# Shaping a Minibinder for a Meloidogyne SCP Domain

The target is an SCP domain-containing protein from Meloidogyne.

Target sequence: MIDIDNNLPLTIDSVNNISEDTIFAEHFLNRHNELRKLHGAPELVLSSELITMACKWANKLSEKGHVAFAEISGVGENITVFPEDISAKEIVDYWYDENRKYEYETPGWQAGANYFTQIVWKSTREIGVSRVKLQLSFVENQQNTNKEDNSEIIKRNKSVIVVAFYRPAGNSNRSGQFALNVSKPLIENGTR

Starting binder: DDEDEDELILNLSDEDLEDEEKLEEFKEKLKEAEEKAVAKYNKEFAELDEDDEEAKQARRRVKFLAMLYKLAEKKDQRQELIAAVRERREELQ

This is the structural model for those sequences.
């Protein structure tokens, strides 16, 4: 096999770092597409632009130490904090679990279901994902109200912020859009 | 309604979020607040342009409440929950 992107040999360290992020994004995409198939939605593709945007936002959130939405026009977003060792499949499944709360007979925004409906939104075509470890909260806990309990300084933050961006954005609540874009699971795949 | 939810954030201490019983009460209030915010959005803003500023604010409230609930579900993310509540409290000043 030949690495043909640049005709340049890659170092082992460079390949290993790129491979971890690439594998994560590919597993993330693959799990979305398995679930989208259950709902009759076309497959997504990875977008290098959305990945770059997700990376920039995730890095900014790491500096803040908490989650906030980017609110980029035309871009949907699912953002959550997870344990550091979580897999791509587990992240997507956590968001998808909201399907249990969605009532198809009354299409529209429904509390506790917006992460699920974005995953299966039929007209969405592209996805980008990034993750970043949260390592700043140890120091901030020391600054707040700690007096004699230095064990709070030792509590390691084992969290990762996961940022997924989608385009075109889902979850438009204009008339008919949820009914058109969020369908029940297919019967042969939906033993549910 | 919006002012009641703002008072919930403004009156919530870090110690309250460390207390398991008070955290469960907060999670219940977050669910109720999200349901009300969604109902208000669907009633008042669903037919507006996505770029309408009031519709954007209504969506922002729903997303914020849902995010807080997801943080509150996970015991090992208490510090991230506290940080998000603090930032929101500062914004409400």
């Amino acid at each position: 096999m030949i690495d043909i992107d640049n005709n340049l040999p890659l170092t082992i360290d460079s390949v290993n770092n790129i491979s971890e992020d690439t594998i994560f994004a590919e597993h993330f995409l693959n799990r979305h597409n398995e679930l989208r198939k259950l709902h009759g939605a076309p497959e997504l593709v990875l977008s290098s632009e959305l990945i770059t945007m997700a990376c920039k936002w995730a890095n900014k959130l790491s500096e803040k130490g908490h989650v906030a939405f980017a609110e980029i026009s035309g871009v949907g977003e699912n953002i959550t904090v997870f344990p550091e060792d979580i897999s791509a499949k587990e992240i997507v499944d956590y968001w998808y679990d909201e399907n249990r709360k969605y009532e198809y007979e009354t299409p529209g925004w429904q509390a506790g279901a917006n992460y699920f409906t974005q995953i299966v939104w039929k007209s969405t075509r592209e996805i980008g994902v990034s993750r970043v470890k949260l390592q700043l909260s140890f120091v901030e806990n020391q600054q707040n109200t700690n007096k004699e309990d230095n064990s709070e300084i030792i509590k390691r933050n084992k969290s990762v912020i996961v940022v997924a961006f989608y385009r075109p954005a889902g979850n438009s609540n204009r008339s008919g859009q949820f009914a058109l874009n969020v369908s029940k699971p297919l019967i042969e795949n939906g033993t549910r | 309604d919006d002012e009641d939810e703002d008072e919930l954030i403004l009156n919530l201490s870090d110690e309250d979020l460390e207390d398991e019983e008070k955290l469960e009460e907060f999670k219940e209030k977050l669910k109720e607040a999200e349901e009300k915010a969604v109902a208000k959005y669907n009633k008042e803003f669903a037919e507006l342009d996505e770029d309408d500023e009031e519709a954007k604010q209504a969506r922002r409230r729903v997303k914020f409440l849902a995010m807080l609930y997801k943080l509150a579900e996970k015991k090992d993310q208490r510090q991230e929950l506290i940080a998000a509540v603090r930032e929101r409290r500062e914004e409400l000043q």

All structures and binding outcomes here come from computation rather than measurement.

## The edges of the interface

Round 1 makes two swaps in the binder, Glu18Leu and Asp51Glu. Glu18, in helix 2, has no lasting contact with the target, while loop residue Asp51 grazes target Ser73. Introduce both and the predicted result is better binding, so this variant becomes the current lead. Leu18 still has no partner, Glu51 still only grazes Ser73, and binder Glu87 loses its hydrogen bond to target His66. The contacts do not explain the gain.

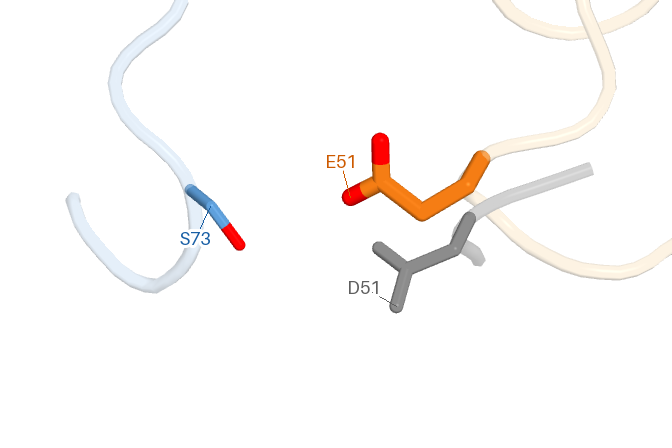
Asp51Glu beside target Ser73, with the old side chain gray, the new one orange and the target blue. The close-ups each come from a single predicted structure, whose polar contacts are dashed; the description keeps to bonds found in a majority of the models.

Round 2 tries Gln79Arg in helix 5, where the glutamine has no regular partner. Once the swap is made, the binder is expected to grip about as tightly as the current lead, which stays in place. Arg79 reaches target Leu136 and Phe138, but binder Lys74 leaves target Tyr94, so gain and loss may cancel.

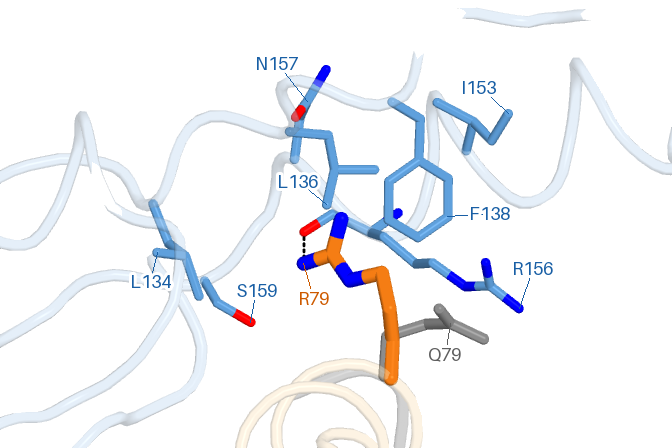
Gln79Arg with nearby target residues, including Leu136 and Phe138.

## Helix 3 and the target loop around Trp109

Round 3 makes Tyr41Thr, replacing a ring that rests against target Trp109 and Asn173. The variant is predicted to associate about as readily as the current lead and is set aside. Thr41 keeps only the Trp109 contact, while the backbone of binder Leu48 gains a hydrogen bond to target Arg174. The large ring appears dispensable.

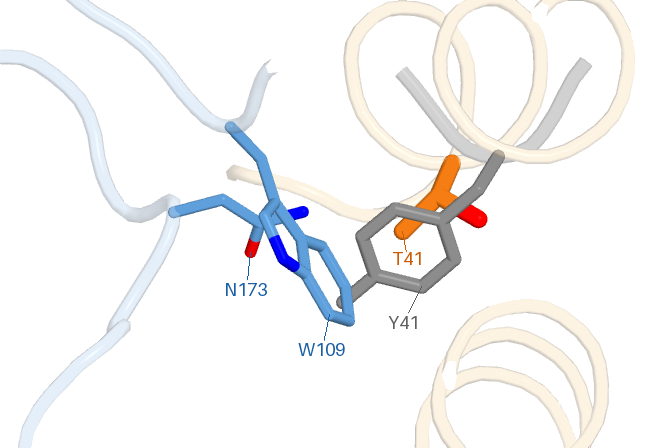
Tyr41Thr with target Trp109 and Asn173.

Round 4 tests Glu34Pro. The glutamate lies against target Ala111 and hydrogen-bonds to the backbone of Gly112. According to the prediction, the variant binds worse than the current lead. Pro34 touches target Trp109 and Ala111, but the hydrogen bond is gone, the binder shifts, and its Val38 and Tyr41 lose contacts with this loop. Proline lacks the backbone amide hydrogen that helices rely on, so it may distort helix 3.

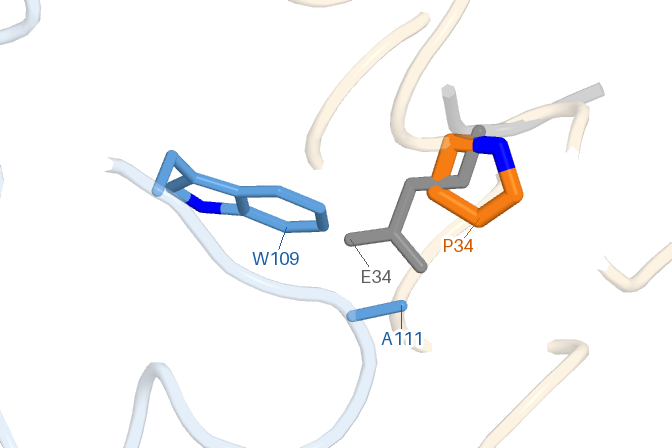
Glu34Pro with target Trp109 and Ala111, the old binder overlaid on the new pose.

## Charged side chains across the binding face

Round 5 pairs Lys70Glu with Gln77Asp. Lys70, in helix 4, lies against target Tyr94 and Tyr115 and forms a salt bridge with Glu98; binder Gln77 touches target Val81 and hydrogen-bonds to its backbone. Introduce the pair and predicted binding declines. Glu70 puts a negative charge beside target Glu98, Asp77 hardly reaches Val81, and the binder moves. Charge repulsion is a likely cause, though the lost hydrogen bond may contribute.

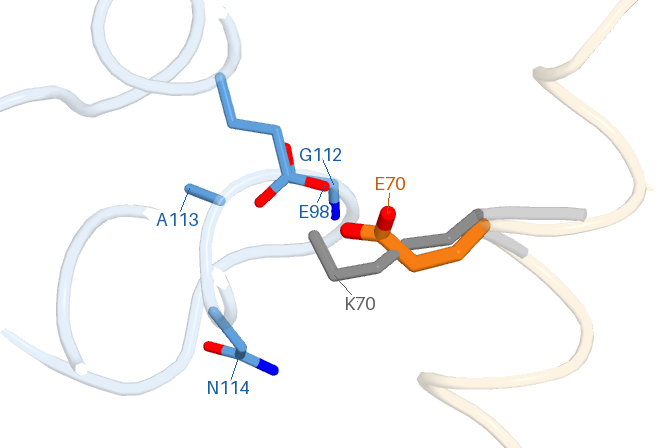
Lys70Glu near target Glu98 and Asn114, the old binder overlaid on the new pose.

Round 6 combines Glu34Leu and Glu87Asp. Glu34 contacts target Ala111 and Gly112, and Glu87, in helix 5, leans on target His66. Once these swaps are made, the binder is expected to grip far more loosely than the current lead. No reliable bound arrangement emerges, so there are no new contacts to read. A leucine side chain cannot hydrogen-bond and aspartate has a shorter reach; either could matter.

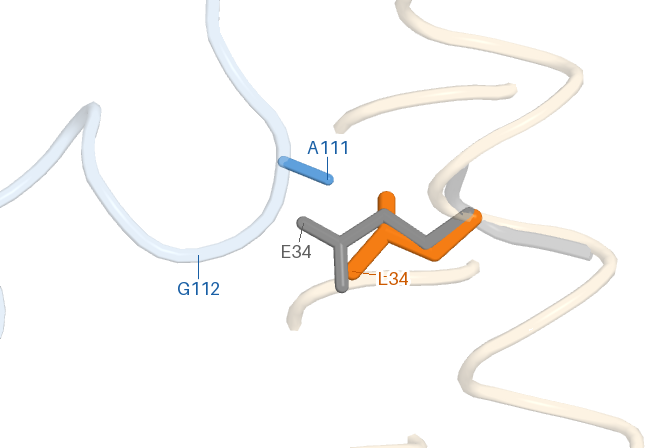
Glu34Leu with target Ala111 and Gly112, the variant overlaid on the earlier pose.

Round 7 repeats Glu34Leu, now with Glu87His at the position facing target His66. This variant is predicted to associate far less readily than the current lead, and its placement is again uncertain. Suspicion falls on the shared leucine, which may suit the target loop's polar groups poorly, although neither round isolates it.

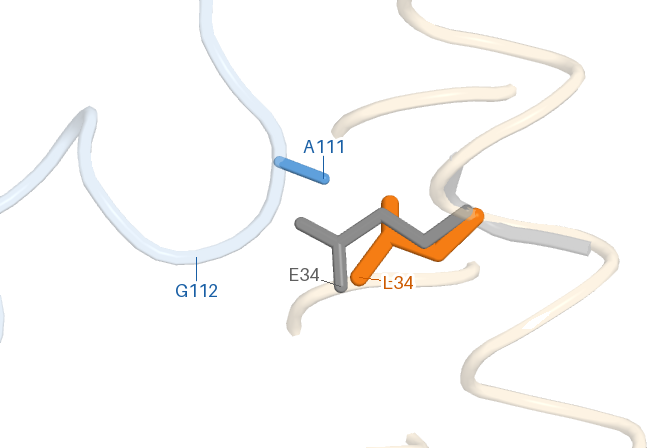
Glu34Leu beside target Ala111 and Gly112, this variant overlaid on the earlier pose.

Round 8 makes Lys70Arg, changing the residue that meets target Tyr94, Tyr115 and Glu98. According to the prediction, the variant binds better, and it becomes the current lead. Arg70 keeps the Glu98 salt bridge and the Tyr115 contact. The binder shifts, giving up some helix 3 contacts, while its Glu73 gains a salt bridge to target Lys101 and its Glu87 regains the hydrogen bond to target His66. Arginine's longer, broader positive group probably satisfies Glu98 from a position that allows these other pairings.

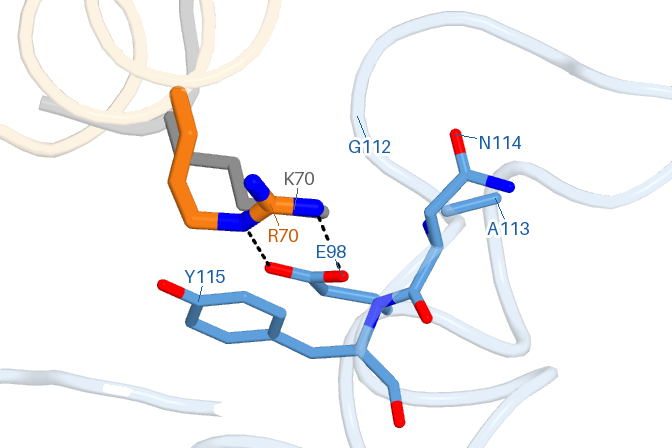
Lys70Arg with target Glu98 and Tyr115, the old binder overlaid on the new pose.

Round 9 joins Glu50Met to Glu87Asp. Loop residue Glu50 skims target Ser73 and Gly74, while Glu87 now forms a salt bridge with target Lys64 as well as its bond to His66. Introduce both and predicted binding hardly shifts, so neither is kept. Met50 only skims target Ser172 and Arg174, and Asp87 holds the salt bridge but loses the hydrogen bond. Recovered helix 3 contacts may compensate. Tolerance of Asp87 here further implicates Leu34 in round 6.

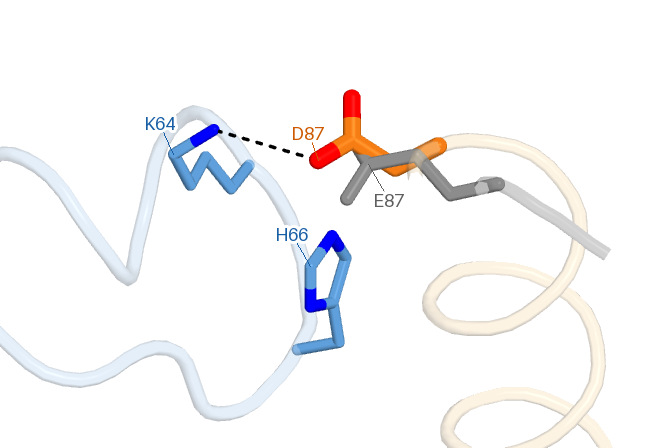
Glu87Asp with target Lys64 and His66.

## Helix 4 and its neighbors

Round 10 tests Lys31Ile with Met67Tyr. Lys31, in helix 3, brushes target Ala111, and Met67, in helix 4, sits on target Val67 and Phe69. With both swaps made, the modelled grip is about as tight as that of the current lead, which stands. Ile31 has no lasting contact, while Tyr67 keeps both hydrophobic partners and adds target Thr80. The patch seems to accept a ring, but the binder shifts and its Arg60 loses a salt bridge to target Glu71, perhaps offsetting any gain.

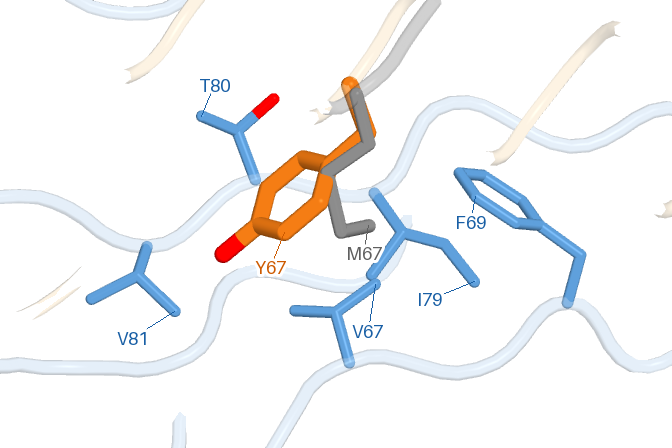
Met67Tyr with target Val67, Phe69 and Thr80, the old binder overlaid on the new pose.

Round 11 makes Ala66Val and Ala84Ser. Ala66 nestles against target Trp109, and Ala84, in helix 5, just reaches target His66. The variant is predicted to associate far less readily than the current lead. Val66 loses the tryptophan contact, Ser84 only brushes target His66 and Val67, and binder Glu87 loses its hydrogen bond. Branched valine may fit poorly where alanine sat, and both new residues favor helices less than alanine does, but their effects cannot be separated.

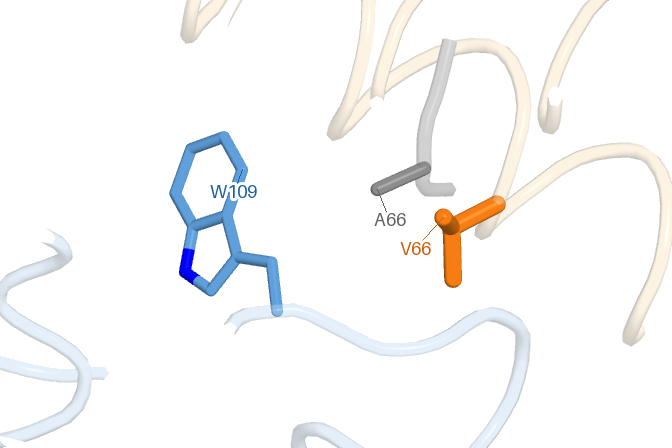
Ala66Val beside target Trp109.

Round 12 couples Val38Ile with Arg60Ala. Val38, in helix 3, touches target Trp109, and Arg60, in helix 4, forms the salt bridge with target Glu71. According to the prediction, the variant binds much like the current lead, and it is not adopted. Ile38 adds target Ala111, Ala60 scarcely reaches Glu71, and binder Lys63 takes over the salt bridge. The added packing and substitute charge pair may together cover for the arginine.

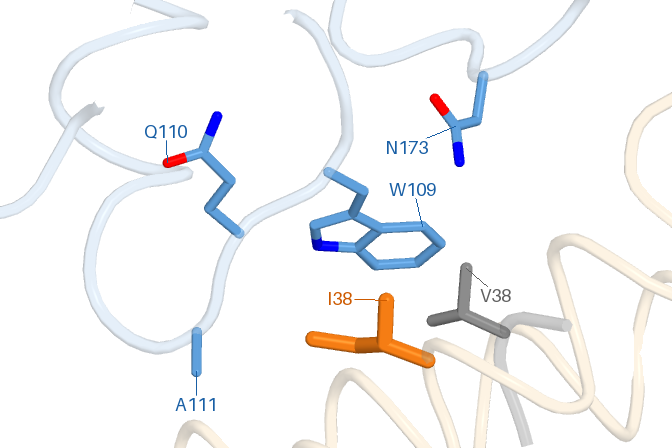
Val38Ile with target Trp109, Gln110, Ala111 and Asn173.

Round 13 tries Tyr41Asp and Asp76Leu. Tyr41 now rests on target Asn173, and Asp76, in the loop after helix 4, touches and hydrogen-bonds to target Tyr94. Introduce these swaps and predicted binding falls sharply, leaving no dependable model of the complex. Leucine cannot supply that side-chain hydrogen bond, and aspartate may weaken helix 3 at a position that tolerated neutral threonine. Either could be responsible.

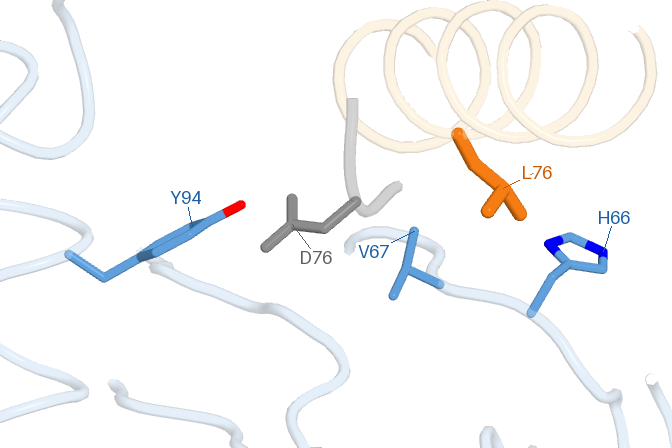
Asp76Leu with target His66, Val67 and Tyr94, the variant overlaid on the earlier pose.

Round 14 combines Met67Leu and Gln77Tyr. Met67 covers target Val67 and Phe69, and Gln77 hydrogen-bonds to the backbone of target Val81. Once both are replaced, the binder is expected to grip more loosely than the current lead. Leu67 keeps the same partners, while Tyr77 lies against target Val81 and Phe82 and bonds to the backbone of each. These richer contacts leave the decline unexplained.

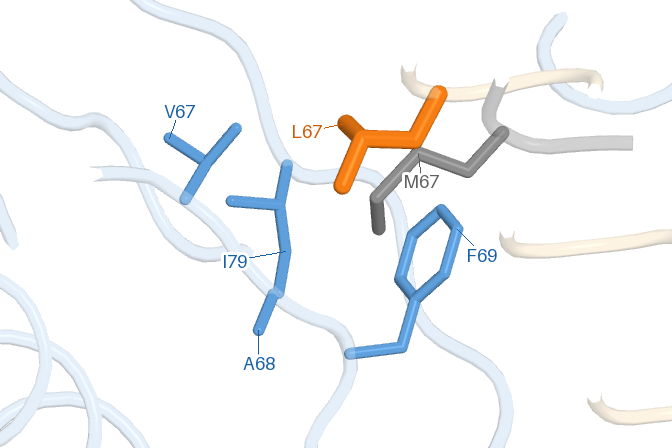
Met67Leu with target Val67, Ala68, Phe69 and Ile79.

Round 15 makes Arg60Met alone, removing the charge paired with target Glu71. The variant is predicted to associate less readily than the current lead. Met60 still touches Glu71, and binder Lys63 again supplies a salt bridge. That substitute seems insufficient by itself, which suggests that Ile38 may have cushioned the loss of arginine in round 12.

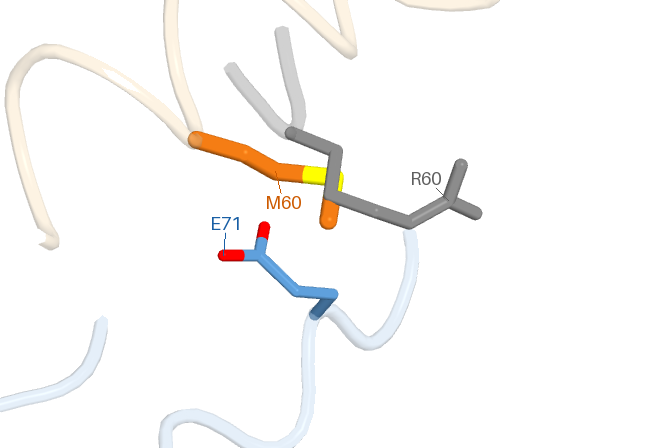
Arg60Met beside target Glu71.

## Around target Asn173, His66 and Trp109

Round 16 introduces Glu34Thr and Asn42Tyr in helix 3. Glu34 now hydrogen-bonds to target Trp109 and touches Ala111, while Asn42 meets target Asn173. According to the prediction, binding is about the same, so the current lead stays. Thr34 rests on Trp109 without the hydrogen bond, and Tyr42 spreads over target Ser172, Asn173 and Arg174, bonding to the Asn173 backbone. Either a small polar residue suffices at position 34, or the tyrosine makes up the difference.

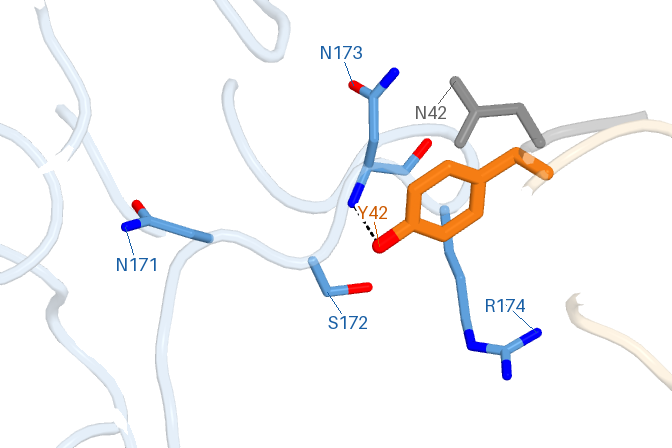
Asn42Tyr with target Ser172, Asn173 and Arg174.

Round 17 pairs Ala84Val with Glu87Asp. Ala84 makes only glancing contact with target His66, and Glu87 engages both that histidine and target Lys64. Introduce the pair and predicted binding improves, making this the current lead. Val84 settles against His66, Asp87 keeps both salt bridge and hydrogen bond, and binder Glu80 gains contact with His66 and a bond to the backbone of target Val67. Fuller packing around the histidine is the likely benefit, although neither swap is tested alone.

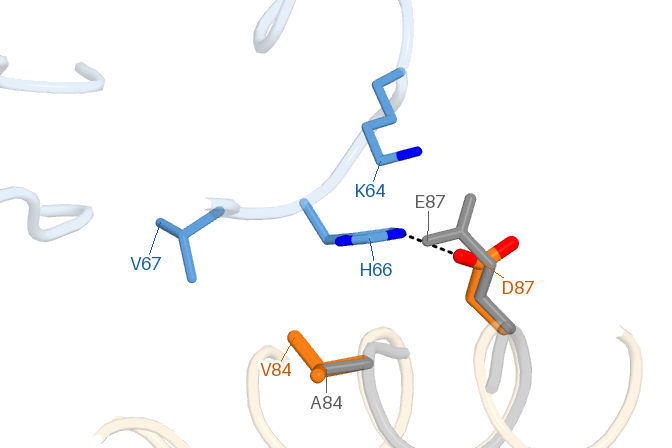
Ala84Val and Glu87Asp with target Lys64, His66 and Val67.

Round 18 tests Ala66Tyr, where the alanine now lightly touches target Trp109. Once the swap is made, the binder is expected to grip far more loosely than the current lead. Tyr66 hydrogen-bonds to target Glu98 and touches Gly112, but the binder shifts. Its Glu34 loses the bond to target Trp109, and its Glu47 loses a salt bridge to target Arg174. Together with round 11, this suggests that position 66 has little room for a larger side chain.

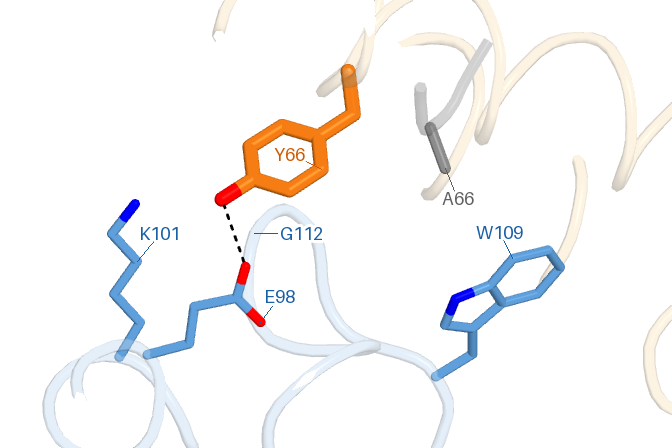
Ala66Tyr with target Glu98, Lys101, Trp109 and Gly112.

## The interface as a whole

The best design comes from round 17 and carries Glu18Leu, Asp51Glu, Lys70Arg, Ala84Val and Glu87Asp. It is predicted to bind far better than the starting binder, with a confidently modelled interface.

Final binder: DDEDEDELILNLSDEDLLDEEKLEEFKEKLKEAEEKAVAKYNKEFAELDEEDEEAKQARRRVKFLAMLYRLAEKKDQRQELIAVVRDRREELQ

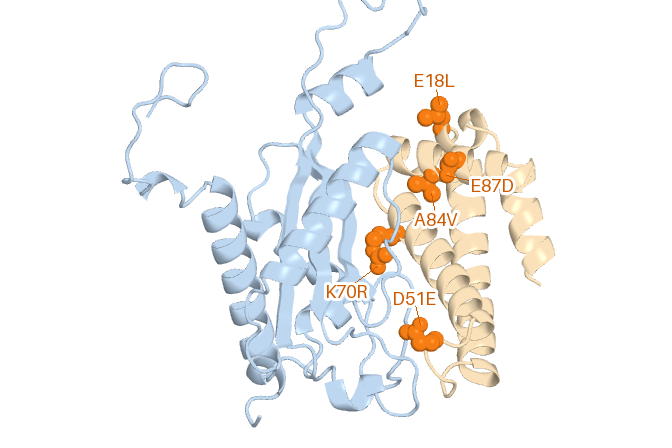
The final complex, with the target pale blue, the binder pale orange and the changed side chains as orange spheres.

The predictions favor a helix 4 that answers the target's acidic residues with positive charge: arginine at binder position 70 for target Glu98, arginine at 60 for Glu71, and lysine at 63 for Glu77. Between them, binder Met67 covers target Val67 and Phe69, and position 66 does best as alanine. On helix 5, they favor valine at 84 together with aspartate at 87, facing target His66 and Lys64.

The favored design also keeps polar Glu34 and hydrophobic Val38 against target Trp109, and uses its loop residues Asp76 and Gln77 to hydrogen-bond to target Tyr94 and the Val81 backbone. The predictions argue against proline at binder position 34, methionine at 60 and bulk at 66. On the weaker evidence of paired swaps, they also discourage leucine at 34, a negative charge at 70, and replacing either of those loop residues.